# Designing a nanobody against the potassium binding protein Kbp

Target, Kbp from *Chiayiivirga flava*: MSLFDFVKSAGEKLLDLNPAKQASDLLVEHVRKFRLGGDDLKVERDGGKVTVSGRAKTQEEREKIVLALGNVAGVEQVQDVIFIDPSNTGPAPTPPSPLDAPAPAALQTAPAAQFYTVQKGDTLSAISKQFYGNANLYNRIFEANRPMLTHPDKIYPGQALRIPPKAD

Starting nanobody (VHH): QVQLVESGGGLVQPGGSLRLSCVDSRSISSTDQLNWYRQAPGKERELVAALNSQGYTLYADSVKGRFTISRDNAKNTVYLQMRDLKPEDTAVYYCNLINEITGRVTPWGQGTQVTVSS

Structure prediction before any mutation:
Amino acid sequence: MSLFDFVKSAGEKLLDLNPAKQASDLLVEHVRKFRLGGDDLKVERDGGKVTVSGRAKTQEEREKIVLALGNVAGVEQVQDVIFIDPSNTGPAPTPPSPLDAPAPAALQTAPAAQFYTVQKGDTLSAISKQFYGNANLYNRIFEANRPMLTHPDKIYPGQALRIPPKAD
Amino acid sequence: QVQLVESGGGLVQPGGSLRLSCVDSRSISSTDQLNWYRQAPGKERELVAALNSQGYTLYADSVKGRFTISRDNAKNTVYLQMRDLKPEDTAVYYCNLINEITGRVTPWGQGTQVTVSS
Repeated sequence: MSLFDFVKSAGEKLLDLNPAKQASDLLVEHVRKFRLGGDDLKVERDGGKVTVSGRAKTQEEREKIVLALGNVAGVEQVQDVIFIDPSNTGPAPTPPSPLDAPAPAALQTAPAAQFYTVQKGDTLSAISKQFYGNANLYNRIFEANRPMLTHPDKIYPGQALRIPPKAD
Repeated sequence: QVQLVESGGGLVQPGGSLRLSCVDSRSISSTDQLNWYRQAPGKERELVAALNSQGYTLYADSVKGRFTISRDNAKNTVYLQMRDLKPEDTAVYYCNLINEITGRVTPWGQGTQVTVSS
């Protein structure tokens, strides 16, 4: 689950104008404009392979960072070396309360999603029918890919999306 | 319920060493990220060390070169070796596990107190 493949010719055109050193900074800036990743986020580029390290608060954020990088034109692989740090996502141990006993429900990062590469002619509704059996669940896919995805109709061939498991 | 039990804390002089242990009554999974956190009074809990399922480690800048996270699979135990301890390291230390496939995070234990004082 640590090396992900992407369509090199698709995605945001950030890297064409910049040397490899500036490419790493541009990639970090690109992730941070989506308000993803911690202060220790690092990106290293070797040709079409990008290695990302640092911390994310949740598995969802980790996956979104990987997608934000993978959907940059010229990136064909992302090596994920991100650590999940939920230290501020739940209460510290406190004097026992009624909720401590059932606390596993506060546990607390999403399960790993599937990544799906958009095909020519796809809509989010069609993808939703493929993965969930129900085209009307497309908004779950849209929300799972915000803020990189700004509108449900603005997907493109070669774009990678995270498809969260049907919850519950 | 899974509950991790931290131990090995105590009172130590600056420059001293301690090894913290974290024992899981159930097996530690090969897909778990292993973590040590600390929380000083009035401060937010912070991650100080992590070891992921691929063997990569991460350390907070304040502890790099002084702390080492490791595991002993035979004993189902996670360790934090702390060297060159400083008063700033005084805190309650906690471990937890995060399963990298399911996203499950173990509940917090009671922690173990580390006090660095002359």

Residues are numbered sequentially along each chain, without an antibody numbering scheme. All structures and outcomes here are computed, and none has been confirmed by experiment.

The site centers on the target's Val81 to Pro86, the end of a strand and the loop that follows. The binder's Gln33 and CDR2 gather around target Phe83, while framework residues meet the loop. In CDR3, Ile98 rests on target Ile84 and Pro86, Glu100 forms a salt bridge with target Arg62, and Ile101 pairs backbones with target Ala112.

## 1. T57W

Binder Thr57, in CDR2, only grazes target Phe83. Predicted affinity for the target is reduced after T57W. The tryptophan lies against target Ala101, but the binder shifts and its Glu44 stops packing on target Asn88. The bulky ring may be hard to fit in the original pose. The starting design stays.

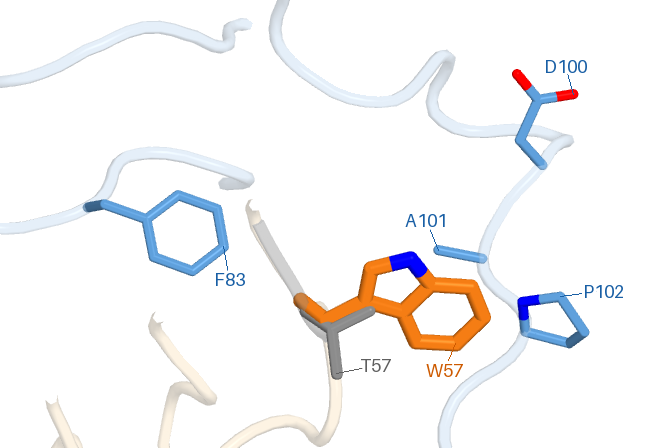
T57W near target Phe83 and Ala101, with the old binder overlaid on the new pose, the old side chain gray, the new one orange and target residues blue. Throughout, dashed lines are the polar contacts of just the one model drawn; the text counts only contacts that most of the models share.

## 2. N52Q+L58A+T106L

In CDR2, Asn52 touches target Phe83, and Leu58 touches Arg55 and Phe83. CDR3's Thr106 has no lasting contact. Calculations indicate that these replacements are together about neutral toward complex formation. In a different pose, Gln52 keeps Phe83 and hydrogen-bonds to the target's Ile82 backbone, Ala58 meets target Phe83 and Pro93, and Leu106 remains unengaged. Gains and losses may cancel, and none of the three is kept.

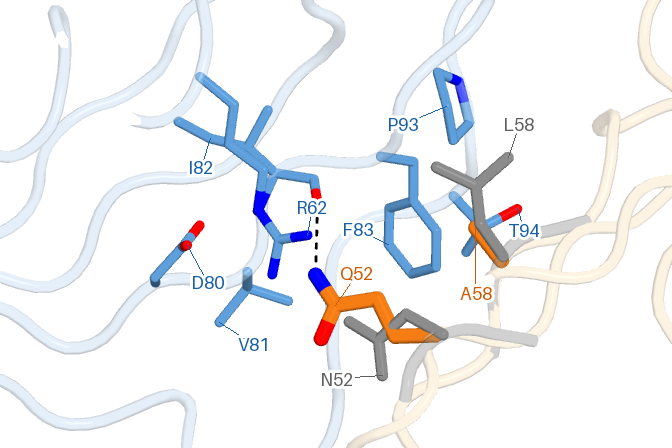
N52Q and L58A near target Ile82, Phe83 and Pro93, with the old binder overlaid on the new pose.

## 3. L58Y

Binder Leu58 sits against target Arg55 and Phe83. Predicted binding improves with L58Y. Tyrosine keeps both neighbors and adds a hydrogen bond to Arg55, so a flat ring with a polar tip seems to suit this mixed surface. Elsewhere, binder Tyr37 bonds to target Asp85, and binder Gly103 and Val105 pair backbones with target Thr109 and Leu107, although binder Glu44 no longer packs on Asn88. This becomes the best design so far.

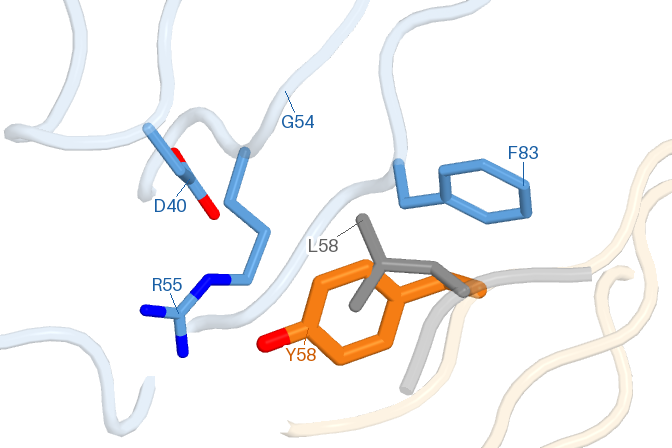
L58Y with target Asp40, Arg55 and Phe83.

## 4. V105A

Val105, in CDR3, pairs backbones with target Leu107 and nestles against Leu107 and Gln108. With V105A, the binder's computed affinity falls. Alanine holds no stable contact, even through its backbone, which suggests that side-chain packing keeps this pairing in place. Valine stays.

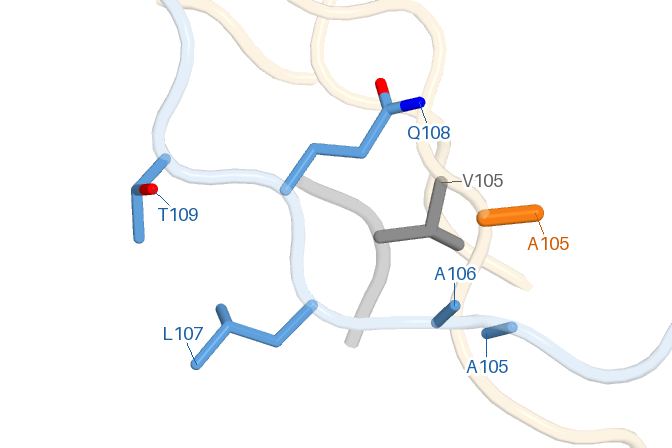
V105A beside target Leu107 and Gln108.

## 5. G103L

Gly103, in CDR3, makes a backbone hydrogen bond with target Thr109. G103L is a large downgrade to predicted binding. Leucine touches target Gln59 instead, and CDR3 also loses its salt bridge to Arg62 and its backbone bonds to target Ala112 and Leu107. The loop probably needs glycine's small size or conformational freedom, and glycine is retained.

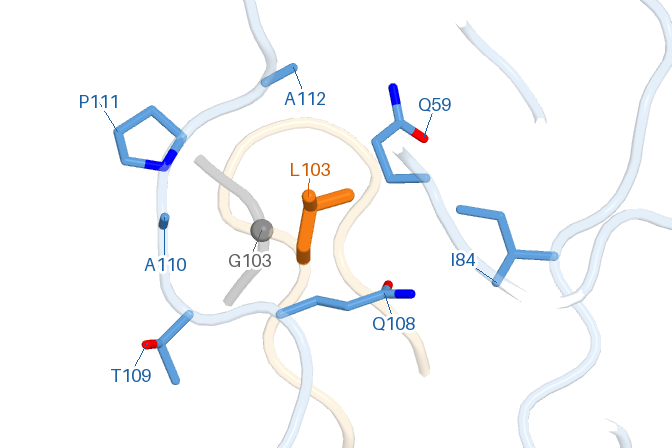
G103L with target Gln59, Thr109 and Ala112.

## 6. P107Y

The binder's Pro107, in CDR3, leans on the target's Leu107. With P107Y, the binder is predicted to grip the target about as well. Tyrosine gives up that contact and only brushes target Ala103, so the proline's packing may contribute little. The variant is set aside.

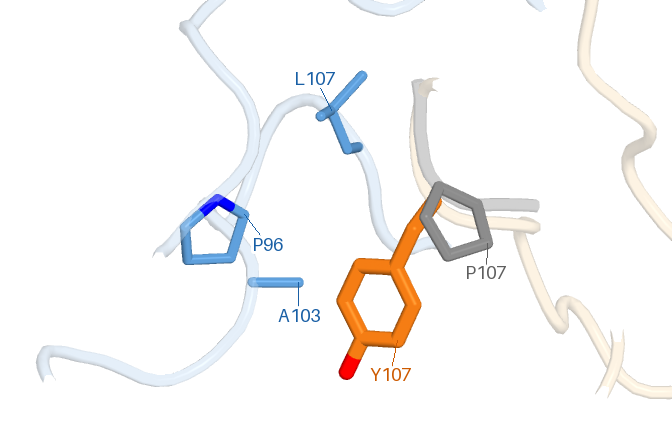
P107Y near target Ala103 and Leu107.

## 7. Y56A

Tyr56, in CDR2, covers target Val81. Modelled affinity is sharply reduced after Y56A. Alanine scarcely reaches Val81 or Phe83, probably leaving a hydrophobic patch on the target exposed. Tyrosine stays.

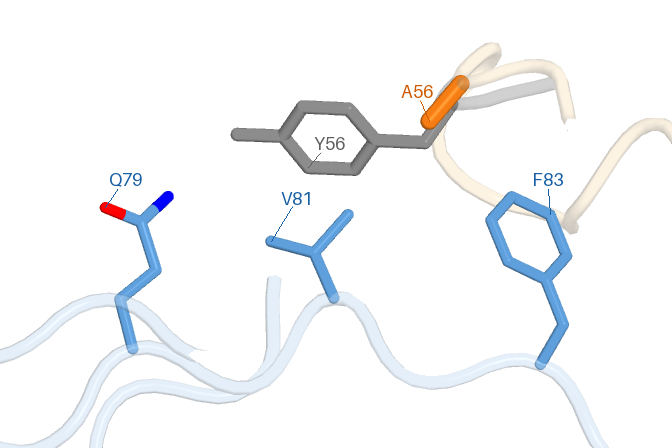
Y56A with target Gln79, Val81 and Phe83.

## 8. Q33W

Gln33, in CDR1, lies against target Phe83 and hydrogen-bonds to the backbone of Ile84. Calculations indicate that Q33W strongly disfavors complex formation. No reliable pose emerges, so the new contacts are unknown. Tryptophan may be too large for this central position and unable to reproduce the amide's bond. Glutamine is kept.

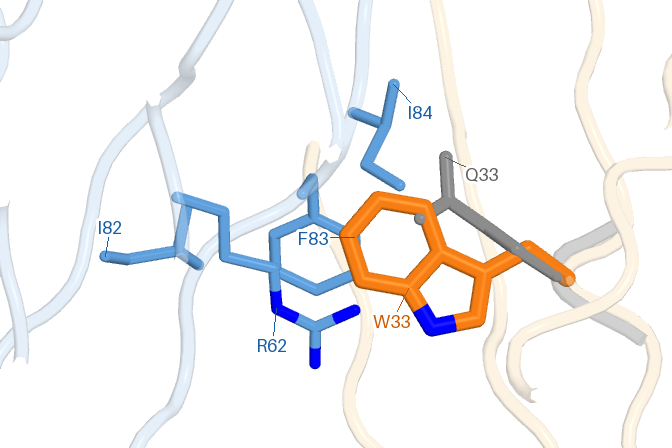
Q33W overlaid on the earlier design's pose, with target Arg62, Phe83 and Ile84.

## 9. Y58V

Binder Tyr58 hydrogen-bonds to target Arg55 and packs against both it and Phe83. Predicted binding suffers badly with Y58V. Valine reaches only Phe83, and the pose moves. Binder Tyr56 gains contact with Phe83, but the bonds from binder Tyr37 to target Asp85 and from binder Ile101 to target Ala112 disappear. Valine seems too short to hold the existing arrangement, and it is discarded.

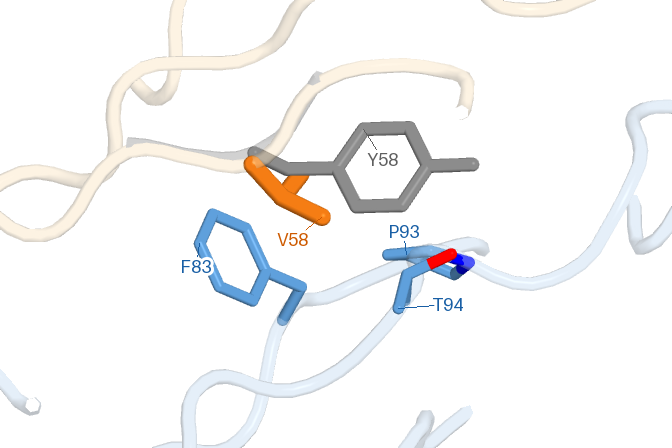
Y58V near target Phe83 and Pro93, with the old binder overlaid on the new pose.

## 10. V105I

Binder Val105 rests on target Leu107 and Gln108, with a backbone bond to Leu107. With V105I, computed affinity rises. Isoleucine preserves these contacts and also reaches target Pro86. It is branched like valine but a carbon larger, and likely fills this largely nonpolar space better. The best design so far now carries L58Y+V105I.

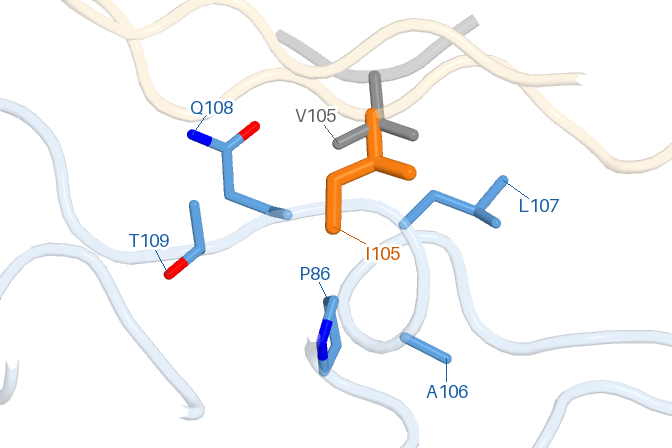
V105I with target Pro86, Leu107 and Gln108.

## 11. Y58W

Binder Tyr58 spans target Arg55 and Phe83, bonding to the arginine. Y58W is a roughly neutral replacement for predicted binding. Tryptophan packs on the same residues but hydrogen-bonds to target Asp40 instead, while binder Tyr37 gains contact with target Pro86. Either ring apparently serves, and the bond to Arg55 seems replaceable. Tyrosine carries forward.

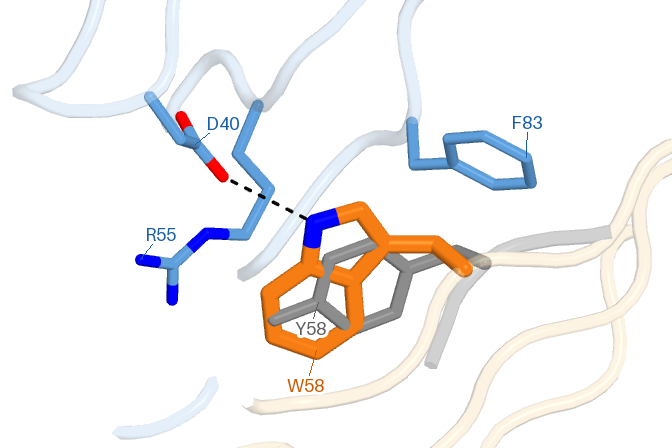
Y58W with target Asp40, Arg55 and Phe83.

## 12. T102L

Thr102, in CDR3, bonds to target Gln108 through its own backbone. With T102L, the modelled grip on the target is about the same. The bond persists, plausibly because it does not involve the side chain. Binder Tyr37 and Trp108 pick up contacts with target Pro86 and Leu107, to no evident benefit. Threonine stays.

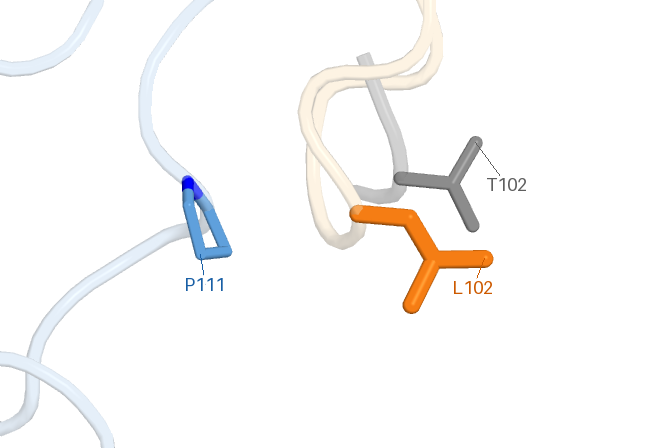
T102L near target Pro111.

## 13. Y58W+I98V+I105V

Binder Tyr58 engages target Arg55 and Phe83, and Ile98 lies on target Ile84 and Pro86. Binder Ile105 touches target Pro86, Leu107 and Gln108. Predicted affinity is reduced after these replacements. Trp58 again bonds to Asp40 and Val98 keeps its neighbors, but Val105 loses Gln108 and the backbone bond to Leu107. Y58W alone is neutral, so undoing V105I is a likely cause, though I98V may contribute. The variant is dropped.

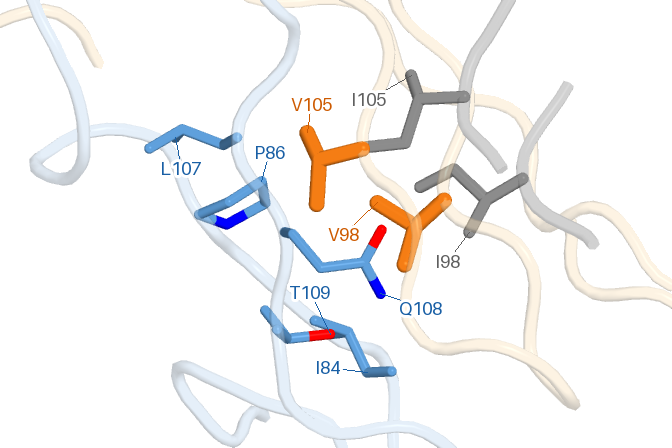
I98V and I105V with target Ile84, Pro86, Leu107 and Gln108.

## 14. Y58R

The ring of binder Tyr58 lies against target Phe83 and Arg55, with a hydrogen bond to the latter. Calculations indicate that Y58R heavily disfavors complex formation. The binder has no dependable pose. A positive charge beside Arg55 could be repelled, and the aromatic ring is gone too. Tyrosine remains.

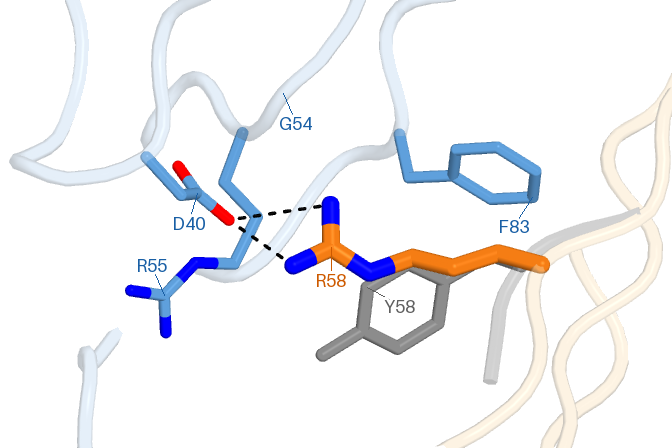
Y58R with target Asp40, Arg55 and Phe83.

## 15. Q54N+Y56F+T57I

In CDR2, Gln54 touches target Ser2, Tyr56 covers Val81, and Thr57 skims Phe83. Predicted binding improves with this combination. Asn54 keeps Ser2 and hydrogen-bonds to the target's Met1 backbone, Phe56 packs on both Val81 and Phe83, and Ile57 remains peripheral. The new bond and the more hydrophobic ring could each help, but their effects cannot be separated. All three replacements join the best design so far.

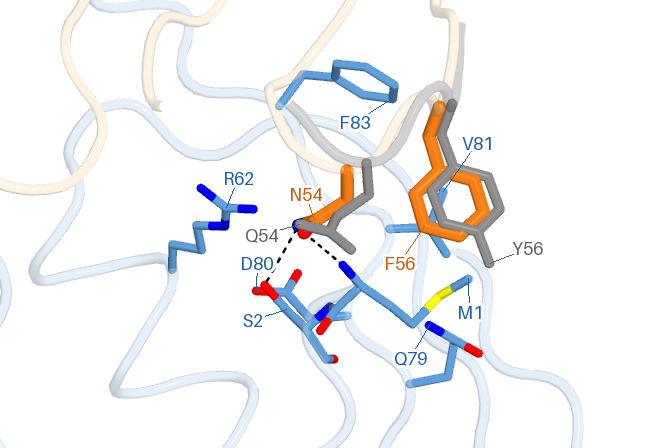
Q54N and Y56F with target Met1, Ser2, Val81 and Phe83.

## 16. R104Y

Arg104, in CDR3, makes only glancing contact with target Leu107 and Gln108. With R104Y, computed affinity stays about where it was. Tyrosine is just as loosely engaged, suggesting that this side chain matters little. Binder Gln33 gains packing on target Ile84, and binder Asn52 bonds to the target's Ile82 backbone, without a clear payoff. Arginine is retained.

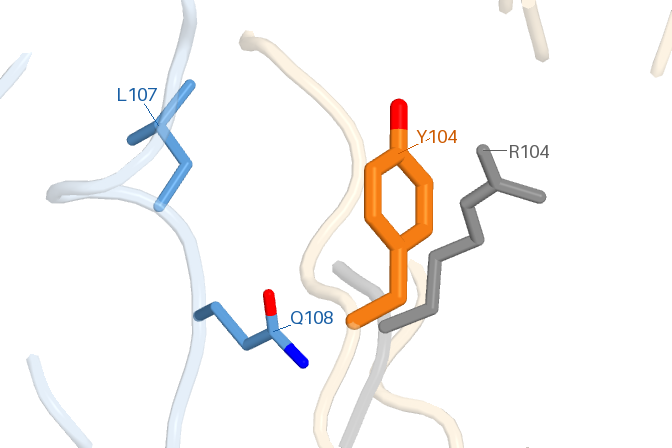
R104Y beside target Leu107 and Gln108.

## 17. N54E+F56Y+I105V

Binder Asn54 meets target Met1 and Ser2, and Phe56 covers Val81 and Phe83. Binder Ile105 lies along target Leu107 and Gln108. Together, these replacements are a major downgrade to predicted binding. Glu54 trades the Met1 bond for bonds to Ser2, Tyr56 and Val105 keep their predecessors' contacts, and binder Tyr37 loses its bond to target Asp85. The smaller residue at 105 probably costs something, but the contacts do not explain so large a drop. The variant is not kept.

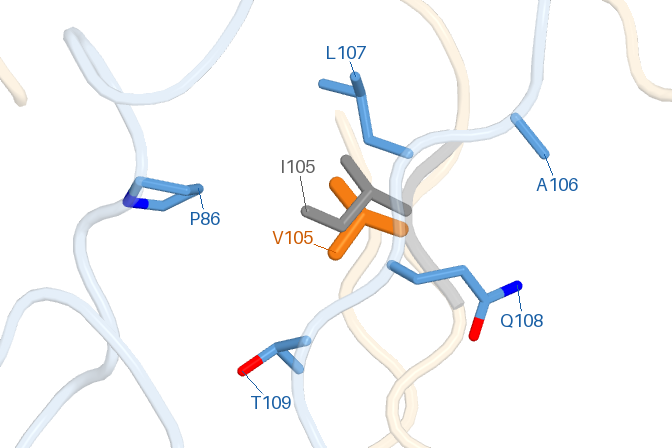
I105V with target Pro86, Leu107 and Gln108.

## The resulting design

The best design overall is variant 15, which carries Q54N+Y56F+T57I+L58Y+V105I. It is predicted to bind far better than the starting nanobody, and its interface is modelled with confidence.

Final sequence: QVQLVESGGGLVQPGGSLRLSCVDSRSISSTDQLNWYRQAPGKERELVAALNSNGFIYYADSVKGRFTISRDNAKNTVYLQMRDLKPEDTAVYYCNLINEITGRITPWGQGTQVTVSS

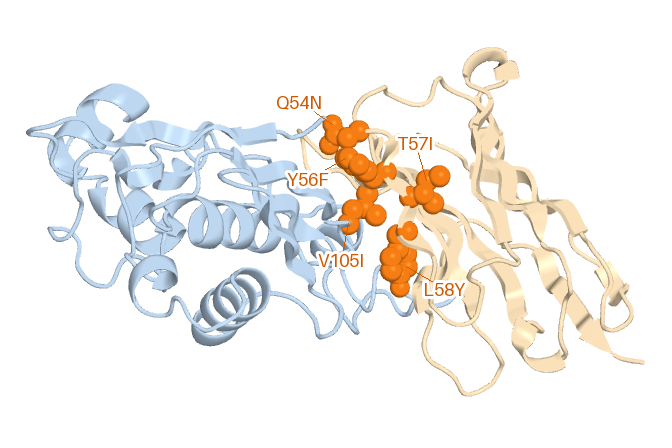
The whole final complex, with the target pale blue, the binder pale orange and side chains that differ from the start as orange spheres.

## What this target wants from a binder

The predictions favor aromatic cover around target Val81, Phe83 and Arg55. Binder position 56 does well with a ring, phenylalanine in the best design, and position 58 with tyrosine or tryptophan, which can also hydrogen-bond. They favor keeping binder Gln33 against the target's Ile84 backbone. Binder Asn54 and Ile57 belong to the best combination, but their individual value is unknown.

In CDR3, the predictions favor backbone pairing along target Leu107 to Ala112, with glycine at binder position 103 and isoleucine at 105. The best design also retains Ile98 on target Ile84 and Pro86, the Glu100 salt bridge to target Arg62, and the Tyr37 bond to target Asp85. Binder positions 102, 104 and 107 each tolerate the replacement tried.

The predictions argue against tryptophan at binder positions 33 and 57, alanine at 56, valine or arginine at 58, leucine at 103, and shrinking the side chain at 105.